# A nanobody on the helical face of a Clostridiales ATPase

The nanobody covers a mostly helical surface of an ATPase from a Clostridiales bacterium, where charged side chains lie beside nonpolar ones. The target sequence may represent just one domain of the protein.

Target: MKVRKRNGSIQAFSIDKIRLTLECISDDLNQPLTGSDLSLLTEEIERKVIQTGKSIIDSAEIKKIVVEVLEKLGFKRIAKAYDEFDKSKY

Starting nanobody: QVQLQESGGGVVGPGGSLRLACAFSGRISRIRLFAWFRQTPGEERDFVAAIYTRYGTTSYGDFVEGRFTITRDNAKNTVNLQMNFLKPEDTADYYCAAGRYVLSPDQAEYWGQGTQVTVSS

Modelled complex:
Amino acid sequence: MKVRKRNGSIQAFSIDKIRLTLECISDDLNQPLTGSDLSLLTEEIERKVIQTGKSIIDSAEIKKIVVEVLEKLGFKRIAKAYDEFDKSKY
Amino acid sequence: QVQLQESGGGVVGPGGSLRLACAFSGRISRIRLFAWFRQTPGEERDFVAAIYTRYGTTSYGDFVEGRFTITRDNAKNTVNLQMNFLKPEDTADYYCAAGRYVLSPDQAEYWGQGTQVTVSS
Repeated sequence: MKVRKRNGSIQAFSIDKIRLTLECISDDLNQPLTGSDLSLLTEEIERKVIQTGKSIIDSAEIKKIVVEVLEKLGFKRIAKAYDEFDKSKY
Repeated sequence: QVQLQESGGGVVGPGGSLRLACAFSGRISRIRLFAWFRQTPGEERDFVAAIYTRYGTTSYGDFVEGRFTITRDNAKNTVNLQMNFLKPEDTADYYCAAGRYVLSPDQAEYWGQGTQVTVSS
């Protein structure tokens, strides 16, 4: 499975990059995720990405999946921070 | 601030191995990720690998295909890249980077000077 980035480039899907991003965001918020939380989140996110059935998925769709999973599992502050991740223009 | 110095580059034949090291020093308390990038002339820097300082989680660029391993040596204050089964397309300048979010070049807060890896065909 491939990911189309916002600049149009194509890269392989990597759940590890999502895990690293979650670790960084949760630390920045002083709400560190446990190893169990990270495993549960990354397993659910990967499952939903695969369930799209797409060979190439937009990075924006992956972000929506990540935010949705975080909200469903009760991590609303982290979900908001993840959604805002690329707000360098603010 | 934070200083990064790469070493270990050189010339090797196809299928060979090299081990790059990135020595870090300075105020690293705000550094969450160390990463390796590589660059060929006329192209943007490509993500090679990253390691999270607190959790040790790693991630690799898709072209790595299990051939490289990033590790951290806390005793030596280095971040290392073991590169195995090298291919001519791995020929590039390799850069160490650091910051809070370093999964693309635009996010790096600190860069080393680079070390050249040449895989002769």

Every structure and binding effect here is computed by a predictive model, and none is measured. Residues are numbered sequentially along each chain, not by an antibody scheme. Each variant is made from, and compared with, the best design so far, called the baseline.

## CDR2 and CDR3 along the target helix

The first variant makes Y55R in CDR2 and Y101F in CDR3. Y55 lies against target E23 and hydrogen-bonds to D27, while Y101 rests on target C24 and F85. The variant ranks far higher and becomes the baseline. R55 stays against E23, forms a salt bridge with D27 and hydrogen-bonds to the backbone of target L33. F101 adds contact with target T21. Better charge pairing and a more nonpolar ring may both contribute.

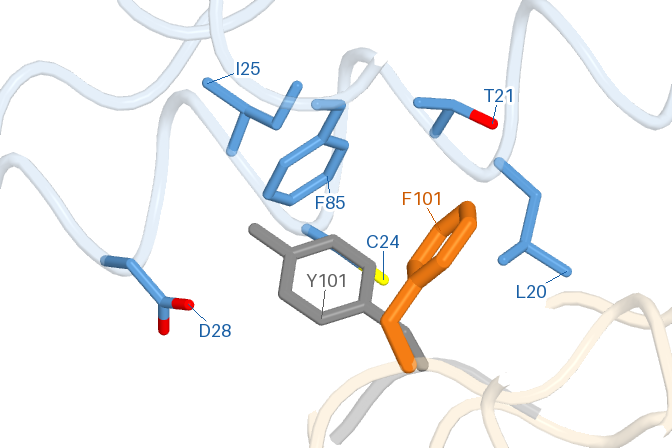
Y101F near target T21, C24 and F85, with the old side chain gray, the new one orange and target residues blue. Dashes in these pictures mark polar contacts in a single prediction; the text counts only contacts that most of the models share.

Next, R55Y gives up the arginine that reaches target E23, D27 and L33, and R100L replaces a CDR3 residue with no regular partner. This is expected to be a much weaker binder, and it cannot be placed confidently on the target. Since the starting design docks with Y55, the loss of R100 may share the blame.

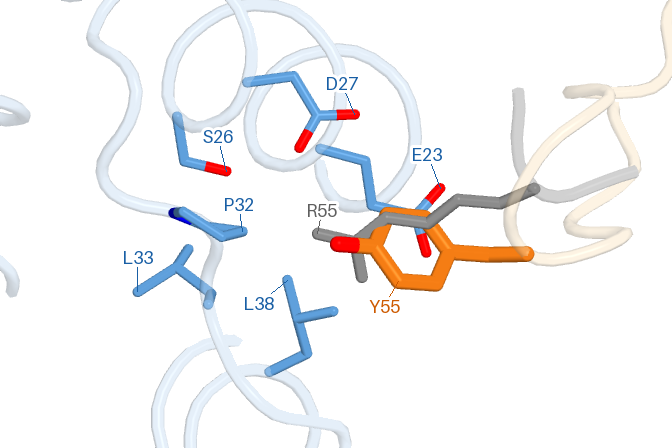
R55Y beside target E23, D27 and L33.

R55K changes the same arginine, together with T57D, where threonine hydrogen-bonds to target E23, and F101R, where the ring covers target T21, C24 and F85. The result is inferior by the score. Salt bridges do form, joining K55 to target E23, D57 to target R19 and R101 to target D28. However, D57 also sits near the negative E23, and position 55 lets go of D27, which may outweigh those gains.

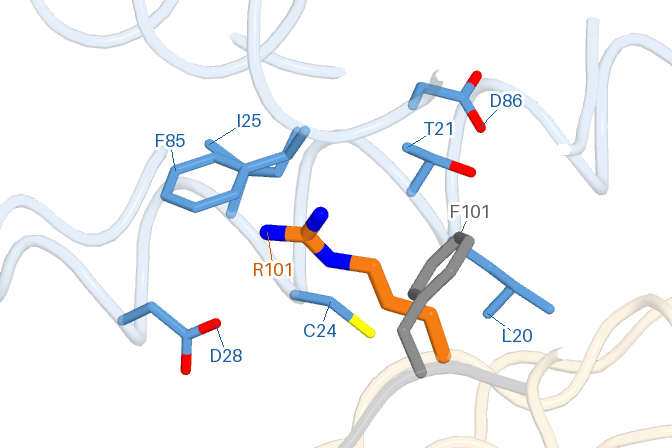
F101R among target I25, D28 and F85.

## CDR2 opposite target E23 and D27

Y52I, R54K and L103S come together. Y52 lies across target E23, C24 and D27, hydrogen-bonding to the last; R54 leans on target D27, and L103 on target K17. The variant ranks far lower, with no reliable binding geometry. Losing the ring, its hydroxyl and the leucine's packing at once may leave too little support.

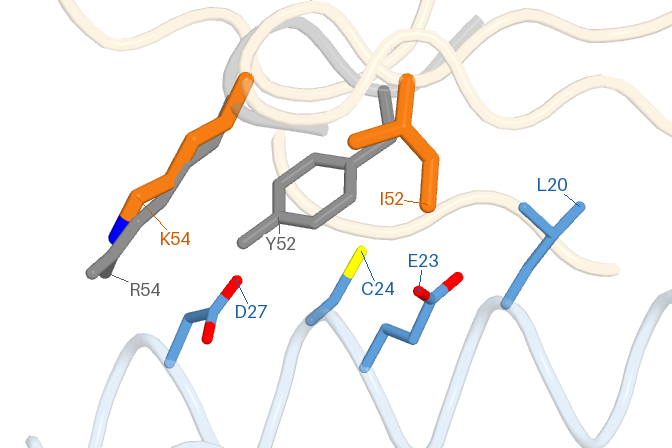
Y52I and R54K facing target E23, C24 and D27.

Y52F removes only the hydroxyl that bonds to target D27, while T57G removes the side chain bonded to target E23, and D106L alters a CDR3 residue without lasting contacts. The combination is computed to be unfavorable. F52 keeps the ring's packing, but G57 and L106 only graze the target, and R55 loses its contacts. The missing hydrogen bonds may have helped position CDR2.

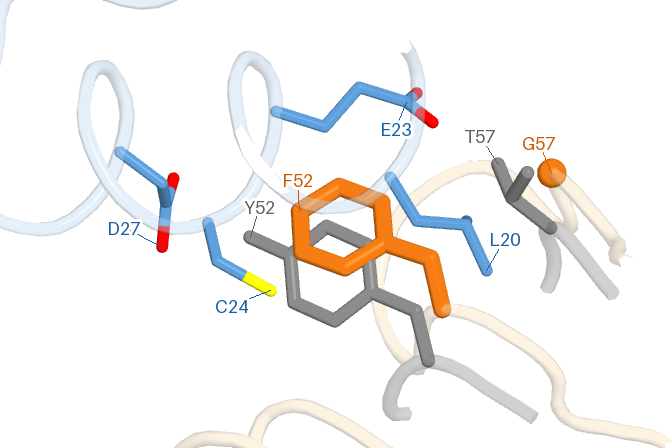
Y52F and T57G near target L20, E23 and D27.

Y52V and R54Y again replace the tyrosine and arginine that meet target D27. The score is far inferior, and no dependable pose emerges. As with Y52I and R54K, a branched nonpolar residue at 52 accompanies the loss of R54, so their effects cannot be separated.

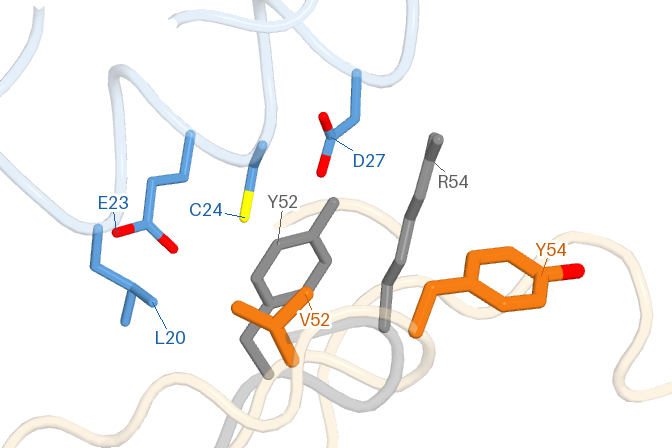
Y52V and R54Y opposite target E23, C24 and D27.

Y52N replaces the same ring, T57S trims the threonine at target E23, and Q107D alters a CDR3 residue with no consistent contact. This is expected to be a stronger binder, and all three changes enter the baseline. N52 and S57 both hydrogen-bond to target E23, and D107 rests against target K89. Binder R32 and L33 settle onto target C24, and S59 bonds to target S14. The ring is therefore dispensable in this setting, perhaps because small, neutral donors fit well around the E23 carboxylate.

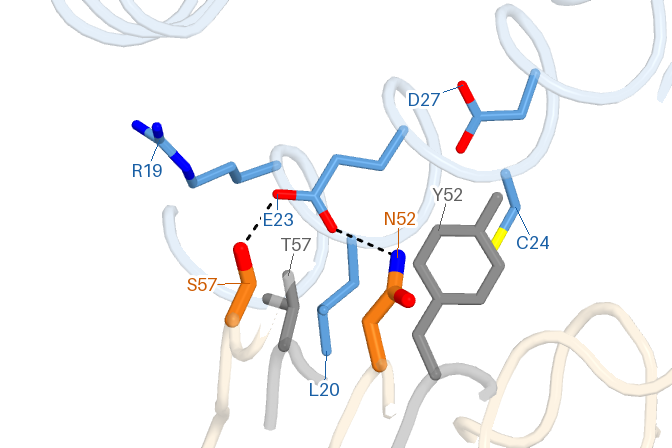
Y52N and T57S around target L20, E23 and D27.

From this baseline, L33G removes the CDR1 leucine on target C24, N52K replaces a partner of target E23, and L103V shortens the side chain on target K17. The variant ranks much lower and finds no convincing placement. Lysine could in principle pair with E23, but its length, or the packing lost at the other two sites, may prevent a good fit.

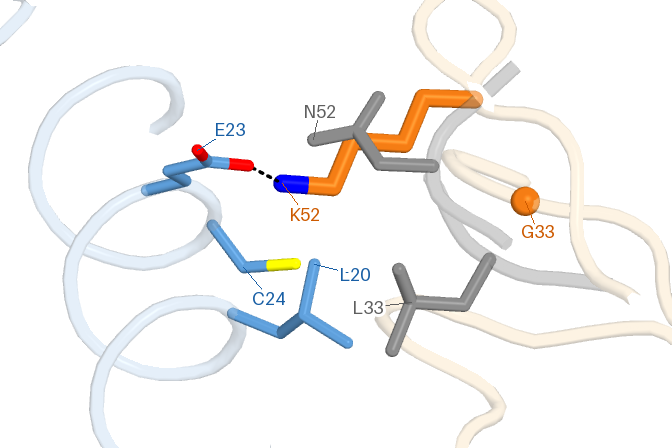
Binder changes N52K and L33G near target L20, E23 and C24.

## The end of CDR2, near target S14 to L20

R55L, T58Y and S59R all fall in CDR2. R55 holds target E23, D27 and L33; T58 skims target D16 and L20; S59 bonds to target S14 and touches D16. The set is computed to be strongly unfavorable, and its pose is uncertain. Leucine cannot make the arginine's polar bonds, and the two larger side chains may crowd the interface.

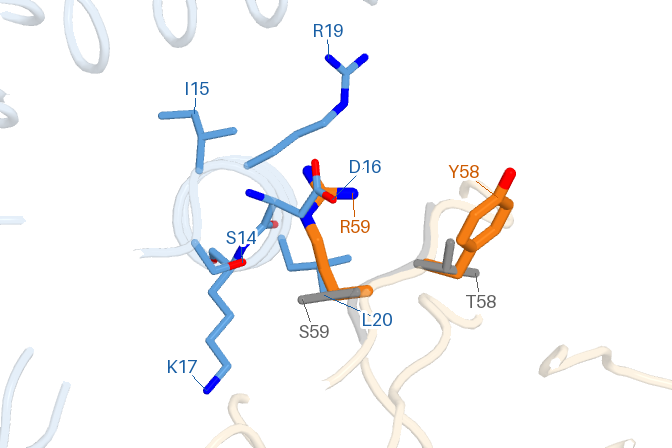
S59R and T58Y, overlaid on the baseline's pose, near target S14, D16 and L20.

A50L enlarges an alanine that just reaches target L20, and S59Y enlarges the serine at target S14 and D16. This variant ranks lower. Both new side chains press on target L20, and Y59 also touches D16 and hydrogen-bonds to E23. Yet the nanobody shifts, parting framework F47 from target K17 and framework D62 from target A12. The added bulk seems to buy local contact at the expense of overall fit.

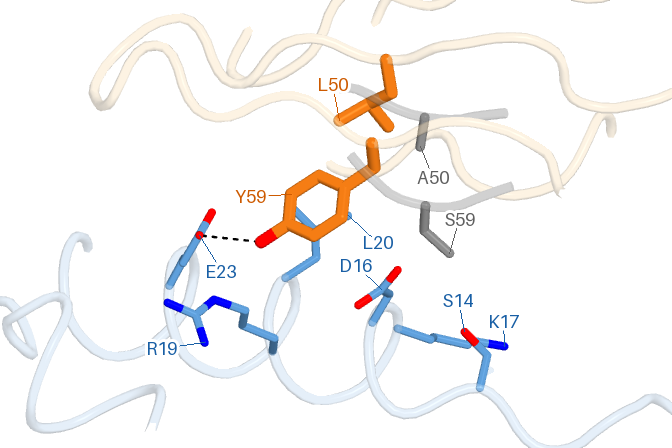
S59Y and A50L beside target D16, L20 and E23.

## CDR3 at target F85 and K89, and CDR2 at E23

N52S changes a partner of target E23, F101Y restores a hydroxyl to the ring now on target C24, I25 and F85, and D107Q removes the acid beside target K89. A weaker binder is expected. S52 retains the bond to E23 and Y101 gains one to target D28, but Q107 leaves K89, and binder S59 and D62 lose contacts. Those scattered losses may exceed the value of the new bond.

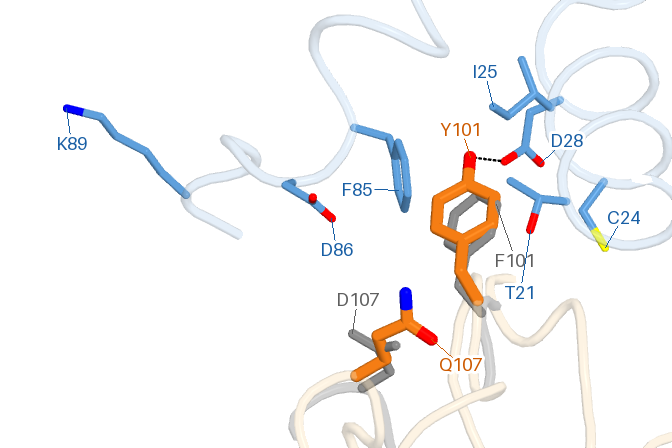
F101Y and D107Q near target D28, F85 and K89.

F101N and D107W revisit the same ring and acid, while S57N replaces the serine bonded to target E23. The outcome is far inferior by the score. N57 still bonds to E23 and W107 lies on target F85 and Y90, but N101 hardly reaches target T21 and F85. Lost aromatic packing at 101 is a plausible cause, though it is not isolated.

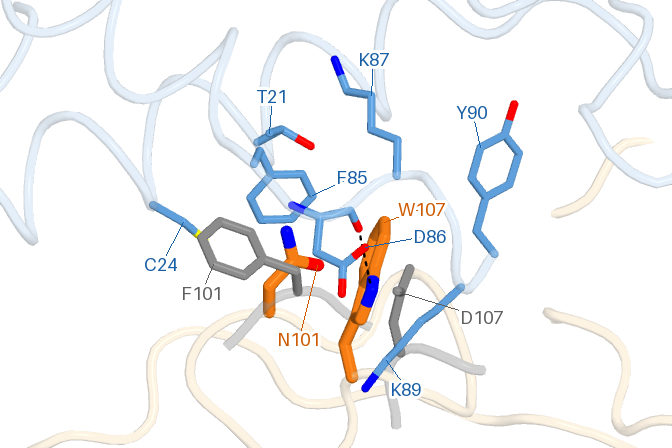
F101N and D107W among target T21, F85, K89 and Y90.

N52D turns the amide bonded to target E23 into an acid, and D107S replaces the residue against target K89. The pair is computed to be unfavorable. D52 puts negative charge beside E23, S107 has no stable partner, and binder R32 moves its salt bridge from target D28 to D27. Repulsion is a likely contributor, echoing T57D.

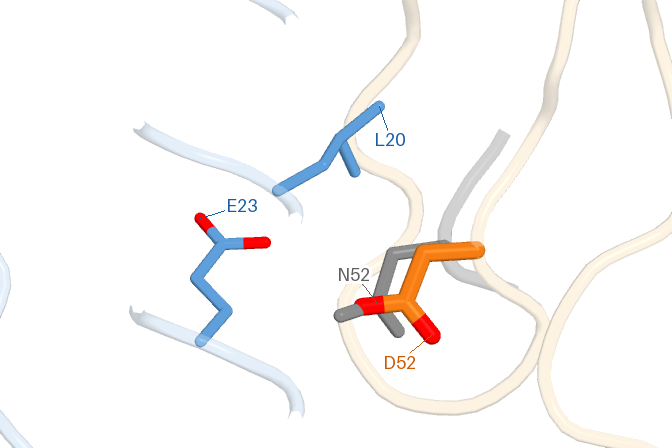
N52D next to target L20 and E23.

## CDR1 at target C24 and D28

R32K replaces an arginine that touches target C24 and D27 and pairs with D28. With it come T58S, at the fringe of target D16 and L20, and S104P, at a CDR3 site without steady contact. The variant ranks far lower. K32 keeps the salt bridge, S58 has no partner, and P104 brushes target Q11 and K17. The pose moves, giving up contacts with target S14 and A12, possibly because proline restricts the loop's backbone.

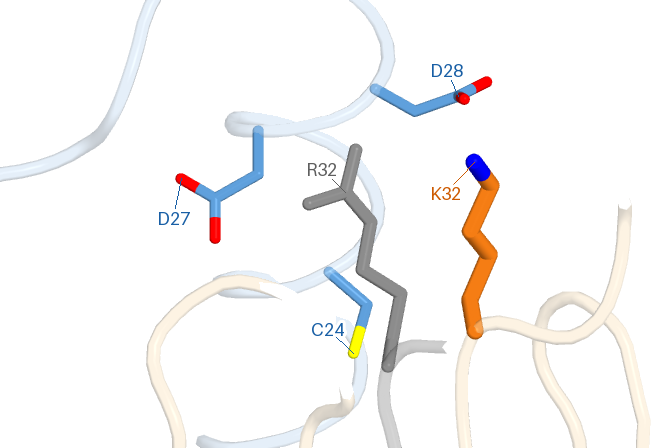
R32K facing target C24, D27 and D28.

R32Y and R55I replace the arginines paired with target D28 and D27, respectively, and D106Q changes a residue with no regular contact. This is expected to be a weaker binder. Y32 rests on target C24 and hydrogen-bonds to D28, while I55 retains only packing against target E23. Binder R54 picks up a salt bridge to D27, but that probably does not offset removing positive charge from opposite an acidic patch.

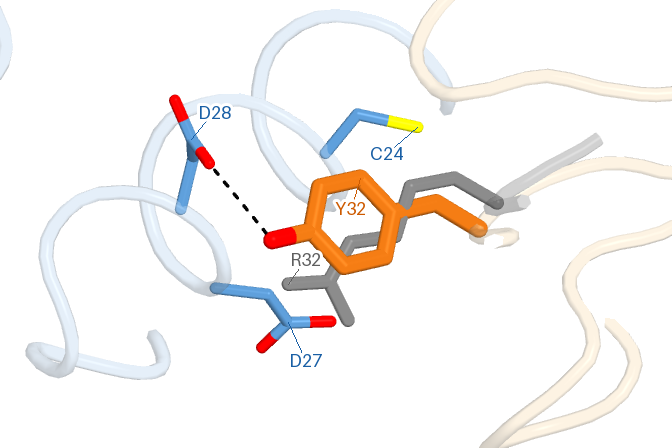
R32Y beside target C24, D27 and D28.

R32K appears again at the site facing target C24, D27 and D28, now with I28T and T53W, which replace binder residues lacking steady contacts. The variant is superior by the score and becomes the baseline. K32 lies against target C24 and D28 and keeps its salt bridge, and R54 gains one to target D27. Neither T28 nor W53 engages the target, so the contacts explain little of the gain. The opposite outcomes of the two R32K variants suggest that the accompanying changes matter.

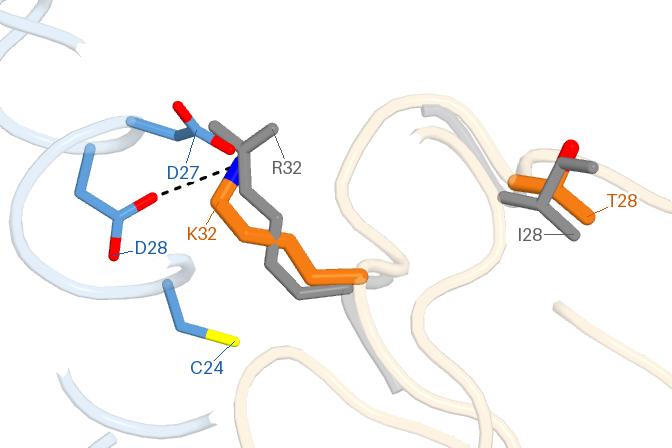
R32K and I28T with target C24, D27 and D28.

## Target K17, L20 and E23

S57E replaces the serine bonded to target E23, T58V alters the neighboring threonine, and L103M replaces the leucine on target K17 and L20. The combination is computed to be strongly unfavorable, with no trustworthy pose. An acid at 57 may again repel E23, although the other changes could contribute.

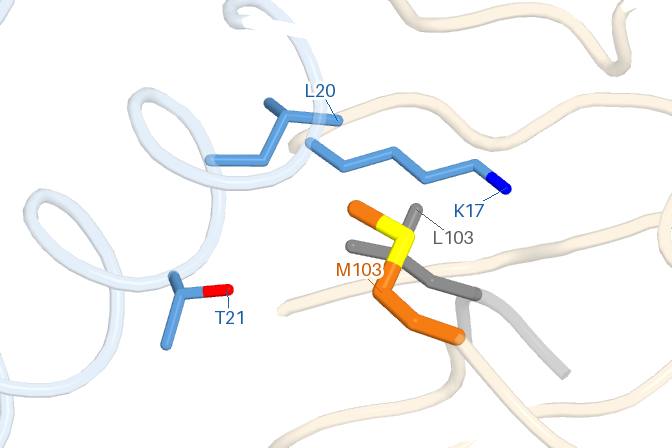
L103M near target K17, L20 and T21.

## The interface as a whole

The best design is the baseline established by I28T, R32K and T53W, which also carries Y52N, Y55R, T57S, Y101F and Q107D. It ranks far higher than the start, and its interface is predicted with confidence.

Final nanobody: QVQLQESGGGVVGPGGSLRLACAFSGRTSRIKLFAWFRQTPGEERDFVAAINWRRGSTSYGDFVEGRFTITRDNAKNTVNLQMNFLKPEDTADYYCAAGRFVLSPDDAEYWGQGTQVTVSS

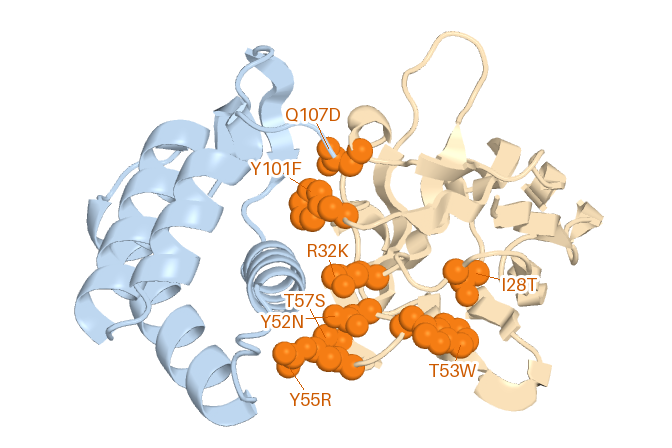
The final complex, with the target pale blue, the binder pale orange and side chains that differ from the start as orange spheres.

The predictions favor positive side chains opposite target D27 and D28. R54 and R55 pair with the former and K32 and R100 with the latter, while R55 also reaches the backbone of target L33. Around target E23, they favor small, neutral hydrogen-bond donors, namely N52 and S57.

Packing completes the modelled interface: a phenyl ring at binder position 101 against target T21 and F85, leucine at 103 against target K17 and L20, and leucine at 33 against target C24. The small S59 sits on target D16, with framework F47 and D62 on target K17 and A12.

The predictions disfavor acids at binder positions 52 and 57, added bulk around 50 and 59, and the loss of R55 or the ring at 101. Because every variant combines changes, these preferences are inferences from recurring patterns, and extra contacts alone do not ensure a higher rank.